# Minibinder design against an ArsR/SmtB family metalloregulator

The target is an ArsR/SmtB family metalloregulator transcription factor from Mesorhizobium sp. INR15.

Target sequence: MNYARKRIAEIKEDRRKAISRDVSVPKCAAILTALAHPTRLLMMVYLLEGDATVADLLANVGGSRSGLSQHLKEMREIGLIDSRSEGTWRIYFCNSNEARIIVRWLEKLADQGKILQNSFIS

Starting binder sequence: MSDSEKLIDILLEAAVEAGADTPEEILEQAKDYLDSLLRSFRAVMEKERGSSDPEEAEIIDERLENFEDVIEEALEELDN

Here is the predicted structure of the unmutated complex.
């Protein structure tokens, strides 16, 4: 049996058990759908480099403040990111191990993570 | 577990979560998720390349081509 077929069977069984016990299951589809937006993917690249305010993200990602705020709201709703207060600042951070895996993998396949990590906006 | 194996698991879990049932349906949906992710990443790299000097843009293009080849090969292995 090849790896994919064995793994599919295990995933289906684990999901069945979690549902029958009313246990939360991963939101992998929502995460992948969210990261299919280039702006959101770039936001995640920056958030994995460090926690950030809306102003930090706007400076690095571009676009309008209202558009960015809407992305942050939707990404927070699915658990991709979260935020905390530090004084008058709202600080956003990555809250998804799956997103870390995805971005790290993409950076490795870009052959030298330094290209992506060095940011091309600067 | 390697980062590639972890990514494959994420893609398969997403396909099952989305309602794909047979192994063939699950693999096809997983490929669709990966293709959408790669298109998003390509758009990020293309936007950043437009902000970069020509030498960096050429390096990014070469990496994107290699990246696609590796992913297509990995997806073919998922079918087996």
């Amino acid at each position: 049996m090849n790896y994919a077929r064995k793994r599919i069977a295990e995933i289906k069984e684990d999901r069945r058990k979690a549902i029958s016990r009313d246990v939360s299951v991963p939101k992998c589809a929502a995460i992948l759908t969210a990261l299919a937006h280039p702006t959101r993917l770039l936001m995640m690249v920056y958030l994995l480099e460090g926690d950030a305010t809306v102003a930090d993200l706007l400076a690095n990602v571009g676009g309008s403040r209202s558009g960015l705020s809407q992305h942050l709201k939707e990404m927070r709703e699915i658990g991709l990111i979260d935020s905390r207060s530090e004084g008058t600042w709202r600080i956003y951070f990555c809250n998804s191990n799956e997103a870390r895996i995805i971005v790290r993998w993409l950076e490795k396949l870009a052959d030298q993570g330094k290209i992506l990590q060095n940011s091309f906006i600067s | 577990m390697s980062d590639s194996e972890k990514l494959i698991d994420i893609l398969l879990e997403a396909a099952v979560e989305a309602g794909a049932d047979t192994p063939e349906e699950i693999l096809e949906q997983a490929k669709d998720y990966l293709d959408s992710l790669l298109r998003s990443f390509r758009a990020v790299m293309e936007k950043e390349r437009g902000s970069s000097d020509p030498e960096e843009a050429e390096i990014i293009d070469e990496r994107l081509e290699n990246f696609e080849d590796v992913i297509e090969e990995a997806l073919e292995e998922l079918d087996n």

All structures and binding outcomes described here were computed, not measured.

## Binder helices 1 and 2 and their connecting loop

The first variant, carrying binder replacements F41I and E48F, greatly underperformed in silico against the reference (the best design so far, initially the starting binder). Binder F41 had rested against target L41, L106 and A110, while E48 only grazed target L42 and Y46. The variant could not be placed reliably, perhaps because isoleucine filled that hydrophobic patch less well.

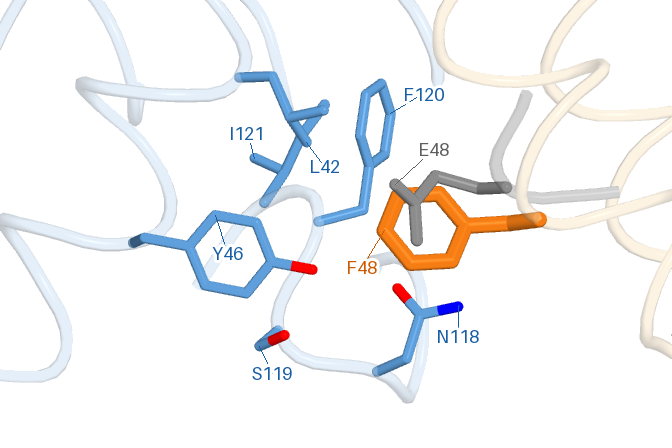
Binder E48F near target L42, Y46 and F120, with the old side chain gray, the new one orange and target residues blue, as in all close-ups. In every panel, a dashed line is a polar contact in that particular model; the text goes by what most predictions agree on, which may be fewer bonds.

A14L with D21P also fell far short in silico. Binder A14 had sat against target C28 and A29, and loop residue D21 had made a salt bridge and a backbone hydrogen bond with target K12. No dependable pose emerged. Leucine may have crowded the alanine's site, and proline may have strained the loop.

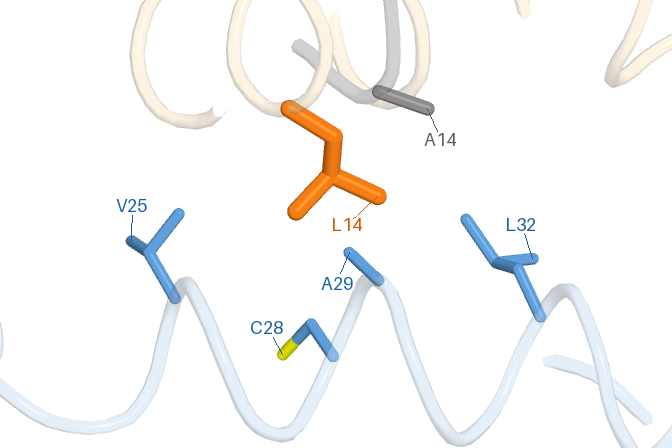
Binder A14L beside target C28, A29 and L32.

Pairing E24D with S40I led to severe underperformance in silico. Binder E24 had formed a salt bridge with target R5, and S40 had lain against target A36, hydrogen-bonding to the backbone of L35. The new pose was uncertain, but aspartate has a shorter reach, and isoleucine replaces a hydroxyl with bulk.

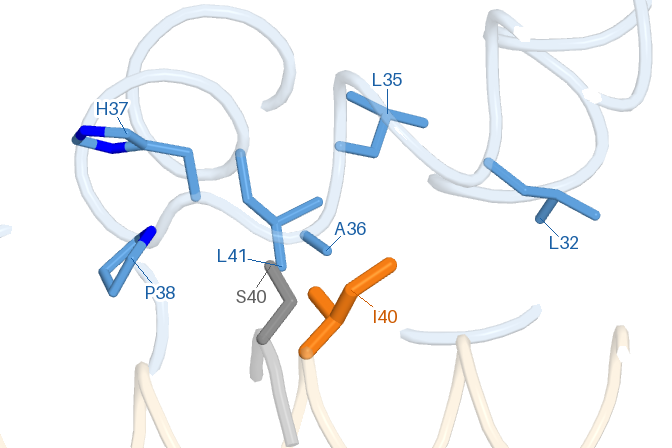
Binder S40I beside target L35, A36 and P38.

The variant with D9R and S40L underperformed heavily in silico. Binder D9 had hydrogen-bonded to target Y3 and paired with target R7, which an arginine would be expected to repel. Leucine again removed the binder's S40 hydroxyl. Either change could explain why no credible complex was predicted.

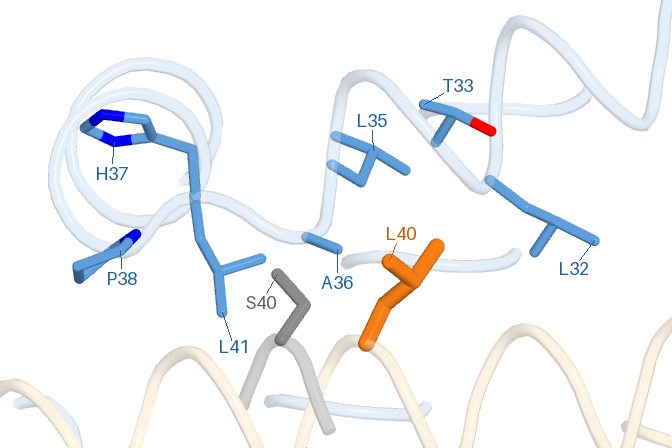
Binder S40L beside target L35, A36 and H37.

D3V and Y33L together landed far below the reference in silico. Binder residue 3 traded its salt bridge with target K108 for nonpolar contact with W105 and L109. Binder Y33 had covered target A29 and L32, whereas leucine merely brushed T33 and A36. The binder shifted, losing its S4 hydrogen bond to target W105.

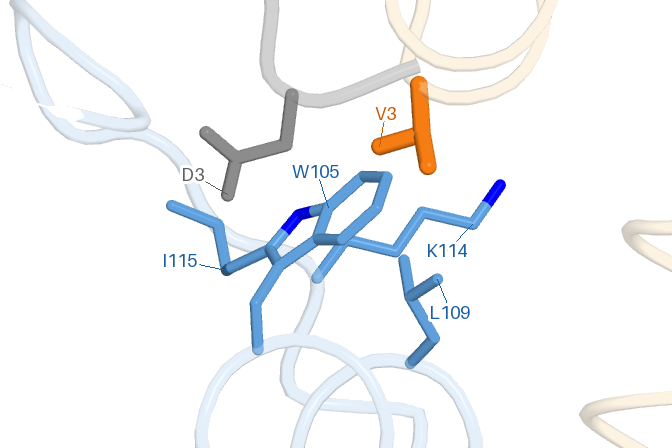
Binder D3V near target W105 and L109, with the old binder overlaid on the new pose.

Y33V with E48R likewise underperformed by a wide margin in silico. Binder R48 gained a salt bridge with target E107, but V33 left target A29 and L32, and the binder moved again. A similar shift with both smaller side chains suggested that the tyrosine helped hold the pose.

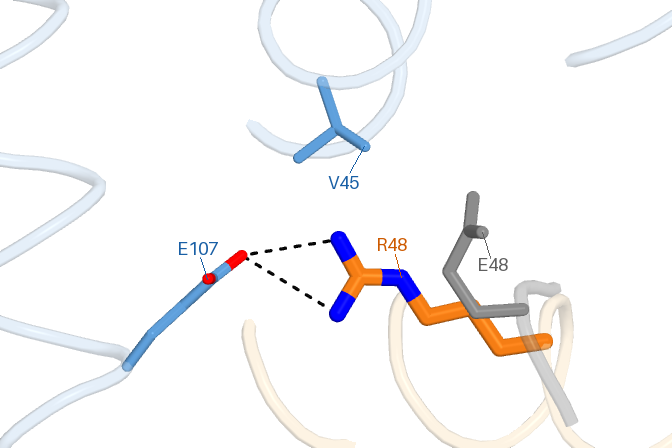
Binder E48R near target V45 and E107, with the old binder overlaid on the new pose.

## Contacts along the target's terminal and central helices

A steep drop in silico followed F41D and R63I, and the pose became unreliable. Binder R63, in helix 3, had only skirted target residues L109 to Q112. The likelier cause was aspartate at binder position 41, which would put a charge into the hydrophobic patch around target L41 and L106.

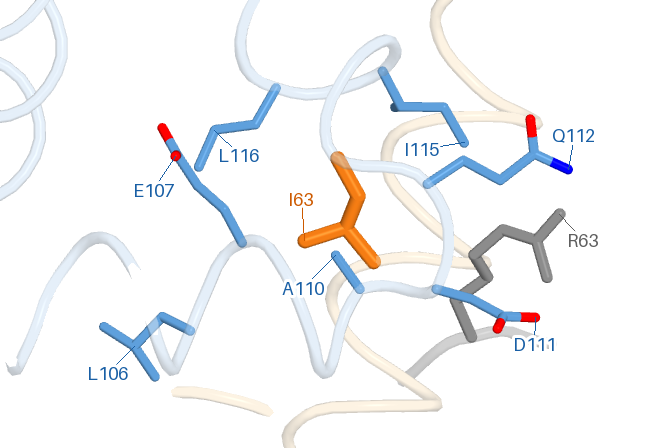
Binder R63I near target A110, D111 and Q112, with the variant overlaid on the earlier design's pose.

I10A combined with E48R strongly underperformed in silico. Binder I10 had nestled among target C28, L32, E98, I101 and I102, but alanine retained just a faint contact with L32. Binder R48 paired this time with target E49, which apparently could not make up for the emptied pocket.

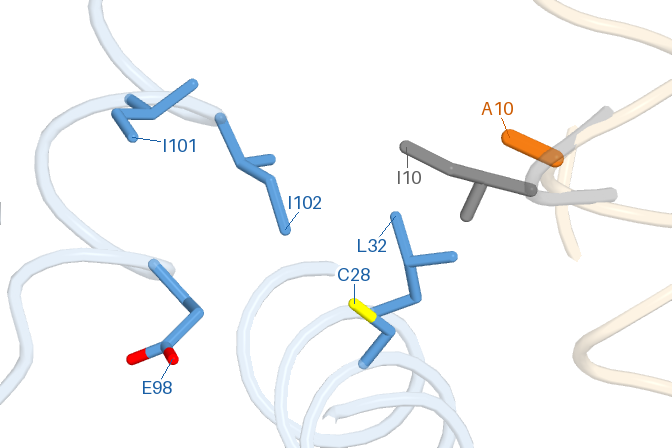
Binder I10A among target C28, L32, E98, I101 and I102.

L12I with S36R outperformed the reference in silico and took its place. Binder residue 12 kept target I8 and I11 and exchanged R7 for A4, while residue 36 remained marginal, near target T33 and A36. Binder E48 also reached target L116. Isoleucine may have fitted the target's N-terminal helix better, although neither replacement was tested alone.

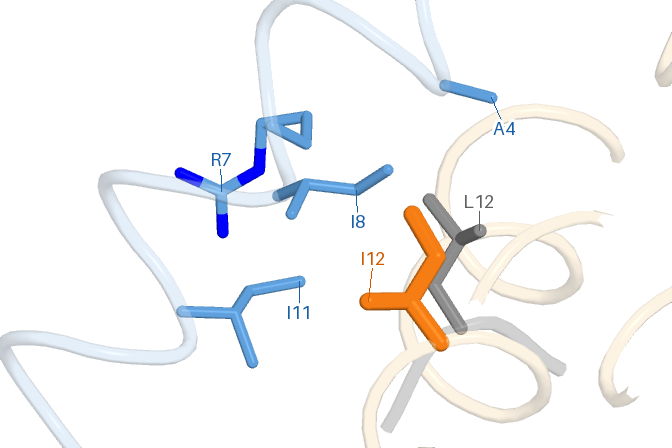
Binder L12I beside target A4, R7, I8 and I11.

Against this new reference, D3S and S40K underperformed drastically in silico. Binder D3 had formed salt bridges with target R104 and K108, and S40 had hydrogen-bonded to the backbone of target L35 and A36. The variant had no trustworthy pose. Like isoleucine and leucine, lysine was probably too large so close to the target backbone.

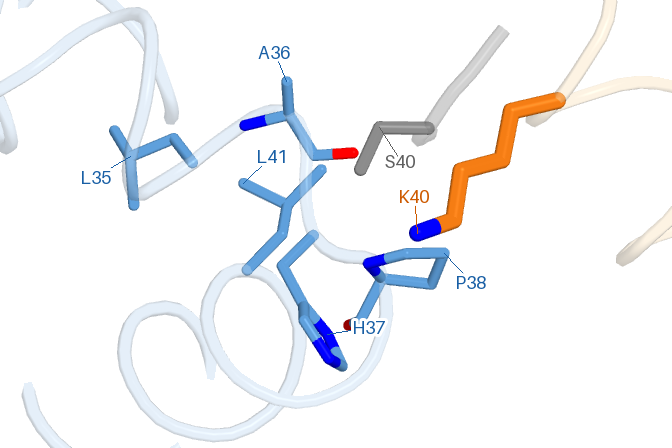
Binder S40K near target L35, A36 and P38, with the variant overlaid on the earlier design's pose.

The I12M and R63T variant fared far worse in silico and could not be positioned with any certainty. Binder I12 had met target A4, I8 and I11, while R63 lay loosely near target D111, Q112 and I115. Flexible methionine may have fitted less snugly than leucine or isoleucine, but the contacts did not settle the cause.

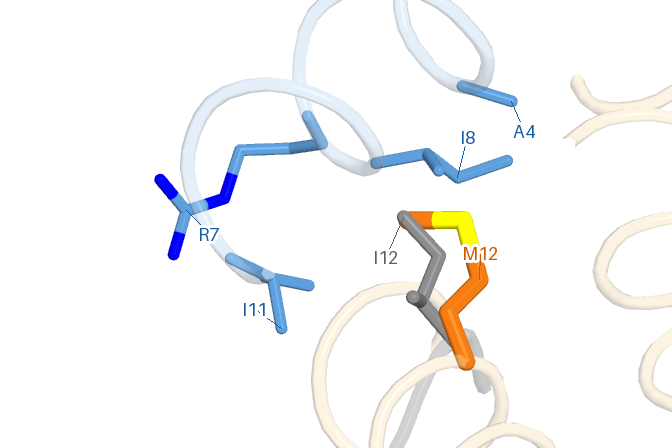
Binder I12M beside target A4, I8 and I11.

## The binder's ends, loop and helical faces

L78T with N80W performed on a par with the reference in silico and was not kept. Binder L78 and N80 had made only glancing contact with the target's N-terminus. T78 found no stable partner, and W80 leaned on target I8 without a predicted benefit.

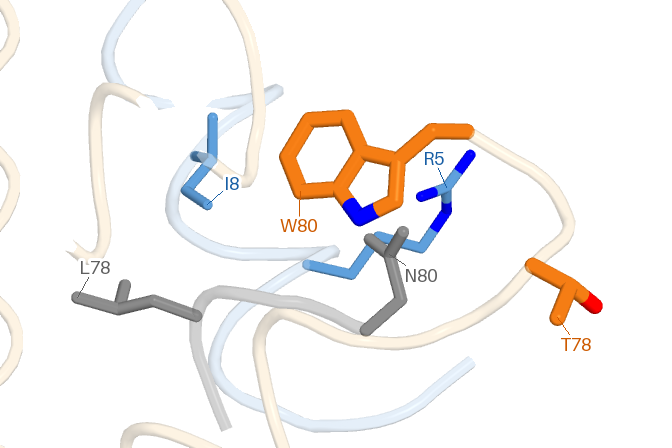
Binder N80W and L78T with target R5 and I8, the old binder overlaid on the new pose.

A14Q and D21G underperformed sharply in silico, yielding no reliable pose. Glutamine, like leucine, added bulk where binder A14 met target C28 and A29. Glycine removed the charge that had paired with target K12 and may also have loosened the binder's loop.

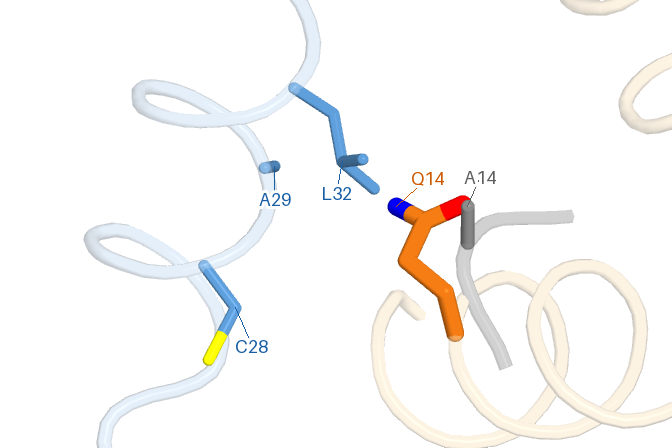
Binder A14Q beside target C28, A29 and L32.

D9Y with L78Y roughly matched the reference in silico, so the reference stayed. Binder Y9 lay against target R7 but gave up the salt bridge and the hydrogen bond to target Y3. Binder Y78 gained contact with target R5 and I8 and a hydrogen bond to K12. Gains and losses may have cancelled.

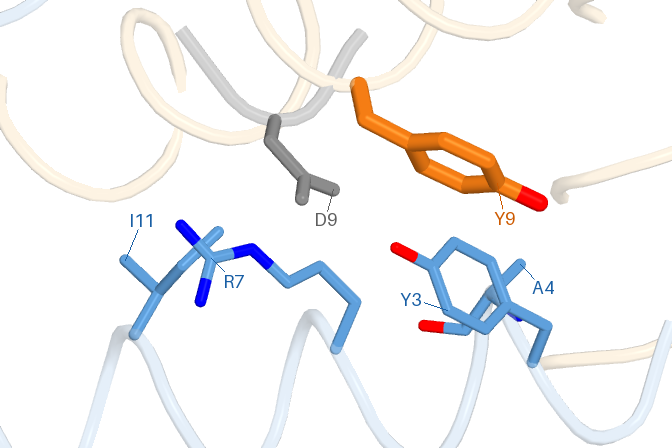
Binder D9Y near target Y3, R7 and I11.

D3V and Y33L, now on the updated reference, once more underperformed greatly in silico. Binder V3 touched target L109 instead of pairing with R104 and K108, and L33 failed to cover target A29 and L32. The pose shifted as before, with binder K6 leaving target I101.

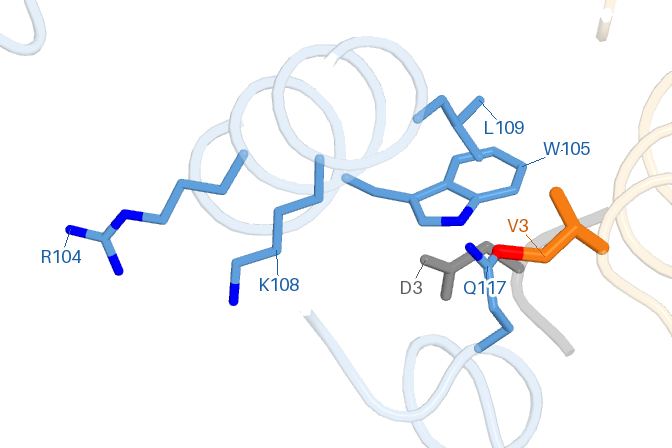
Binder D3V near target R104, K108 and L109.

P23L with F41L underperformed in silico, though less severely. Binder L23 made firmer contact with target I8 than proline had, but L41 kept only target L106, losing target L41 and A110. Together with the isoleucine and aspartate variants, this suggested that the patch needed phenylalanine's broad nonpolar surface.

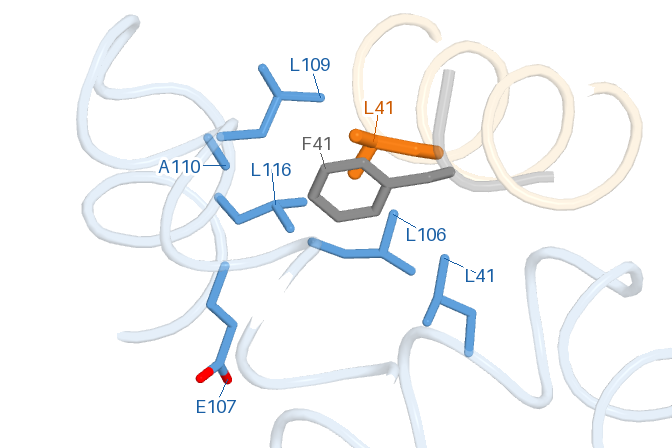
Binder F41L near target L41, L106 and A110.

For A14Q with R63E, the result in silico was far below the reference, with no dependable pose. Crowding against target C28 and A29 was again plausible. Glutamate at binder position 63 also brought a like charge near target D111.

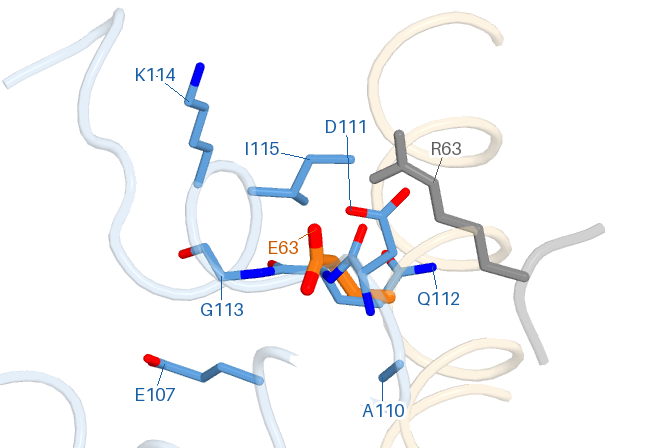
Binder R63E near target D111, Q112 and I115, with the variant overlaid on the earlier design's pose.

D21E and P23E outperformed the reference in silico and were retained. Binder E21 kept only slight contact with target K12, so the old salt bridge appeared dispensable. Binder E23 lay against target R5 and I8 and formed a salt bridge with R5, while binder R63 gained one with target D111. Added charge pairing may explain the gain, though the two replacements were not separated.

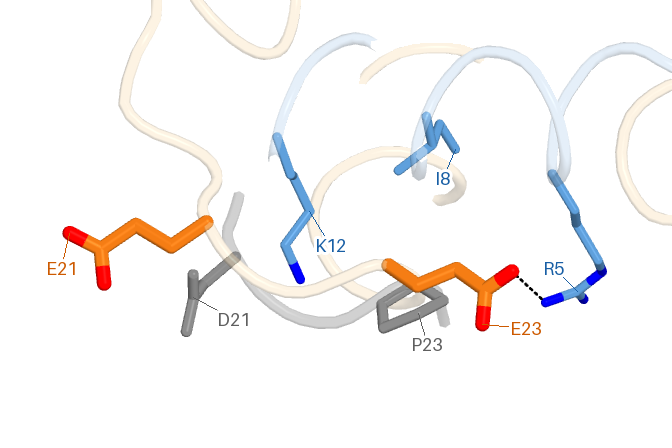
Binder P23E and D21E near target R5, I8 and K12.

## What the predictions favor

The best design overall carried L12I, S36R, D21E and P23E. It outperformed the starting binder in silico, and its interface was predicted with confidence.

Final binder sequence: MSDSEKLIDILIEAAVEAGAETEEEILEQAKDYLDRLLRSFRAVMEKERGSSDPEEAEIIDERLENFEDVIEEALEELDN

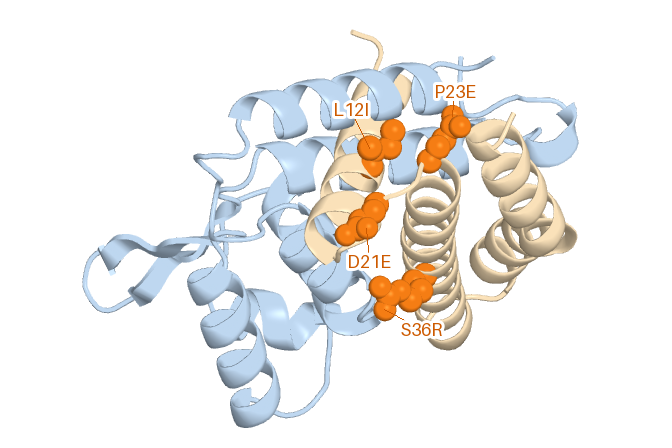
The final complex, with the target pale blue, the binder pale orange and side chains that differ from the start as orange spheres.

Because replacements came in pairs, preferences at single positions are inferences. The predictions favor a hydrophobic core with binder I10 in the pocket lined by target C28, L32, I101 and I102, and aromatic residues at binder 33, over target A29 and L32, and at binder 41, against target L41, L106 and A110. Branched hydrophobic residues suit binder 12, beside target I8 and I11. Close approaches favor small side chains: alanine at binder 14, and serine at binder 40, whose hydroxyl can bond to the target backbone.

Around this core, the predictions favor acidic residues facing the target's basic ones, with binder D3 near target K108 and binder E23 and E24 near target R5. Arginine at binder 63 complements target D111. Binder D9 pairs with target R7, although tyrosine was tolerated there alongside L78Y, and extra aromatic contacts at the binder's C-terminus brought no net predicted gain. The changes to avoid are shrinking binder 10, 33 or 41, enlarging 14 or 40, and placing a charge in the hydrophobic core.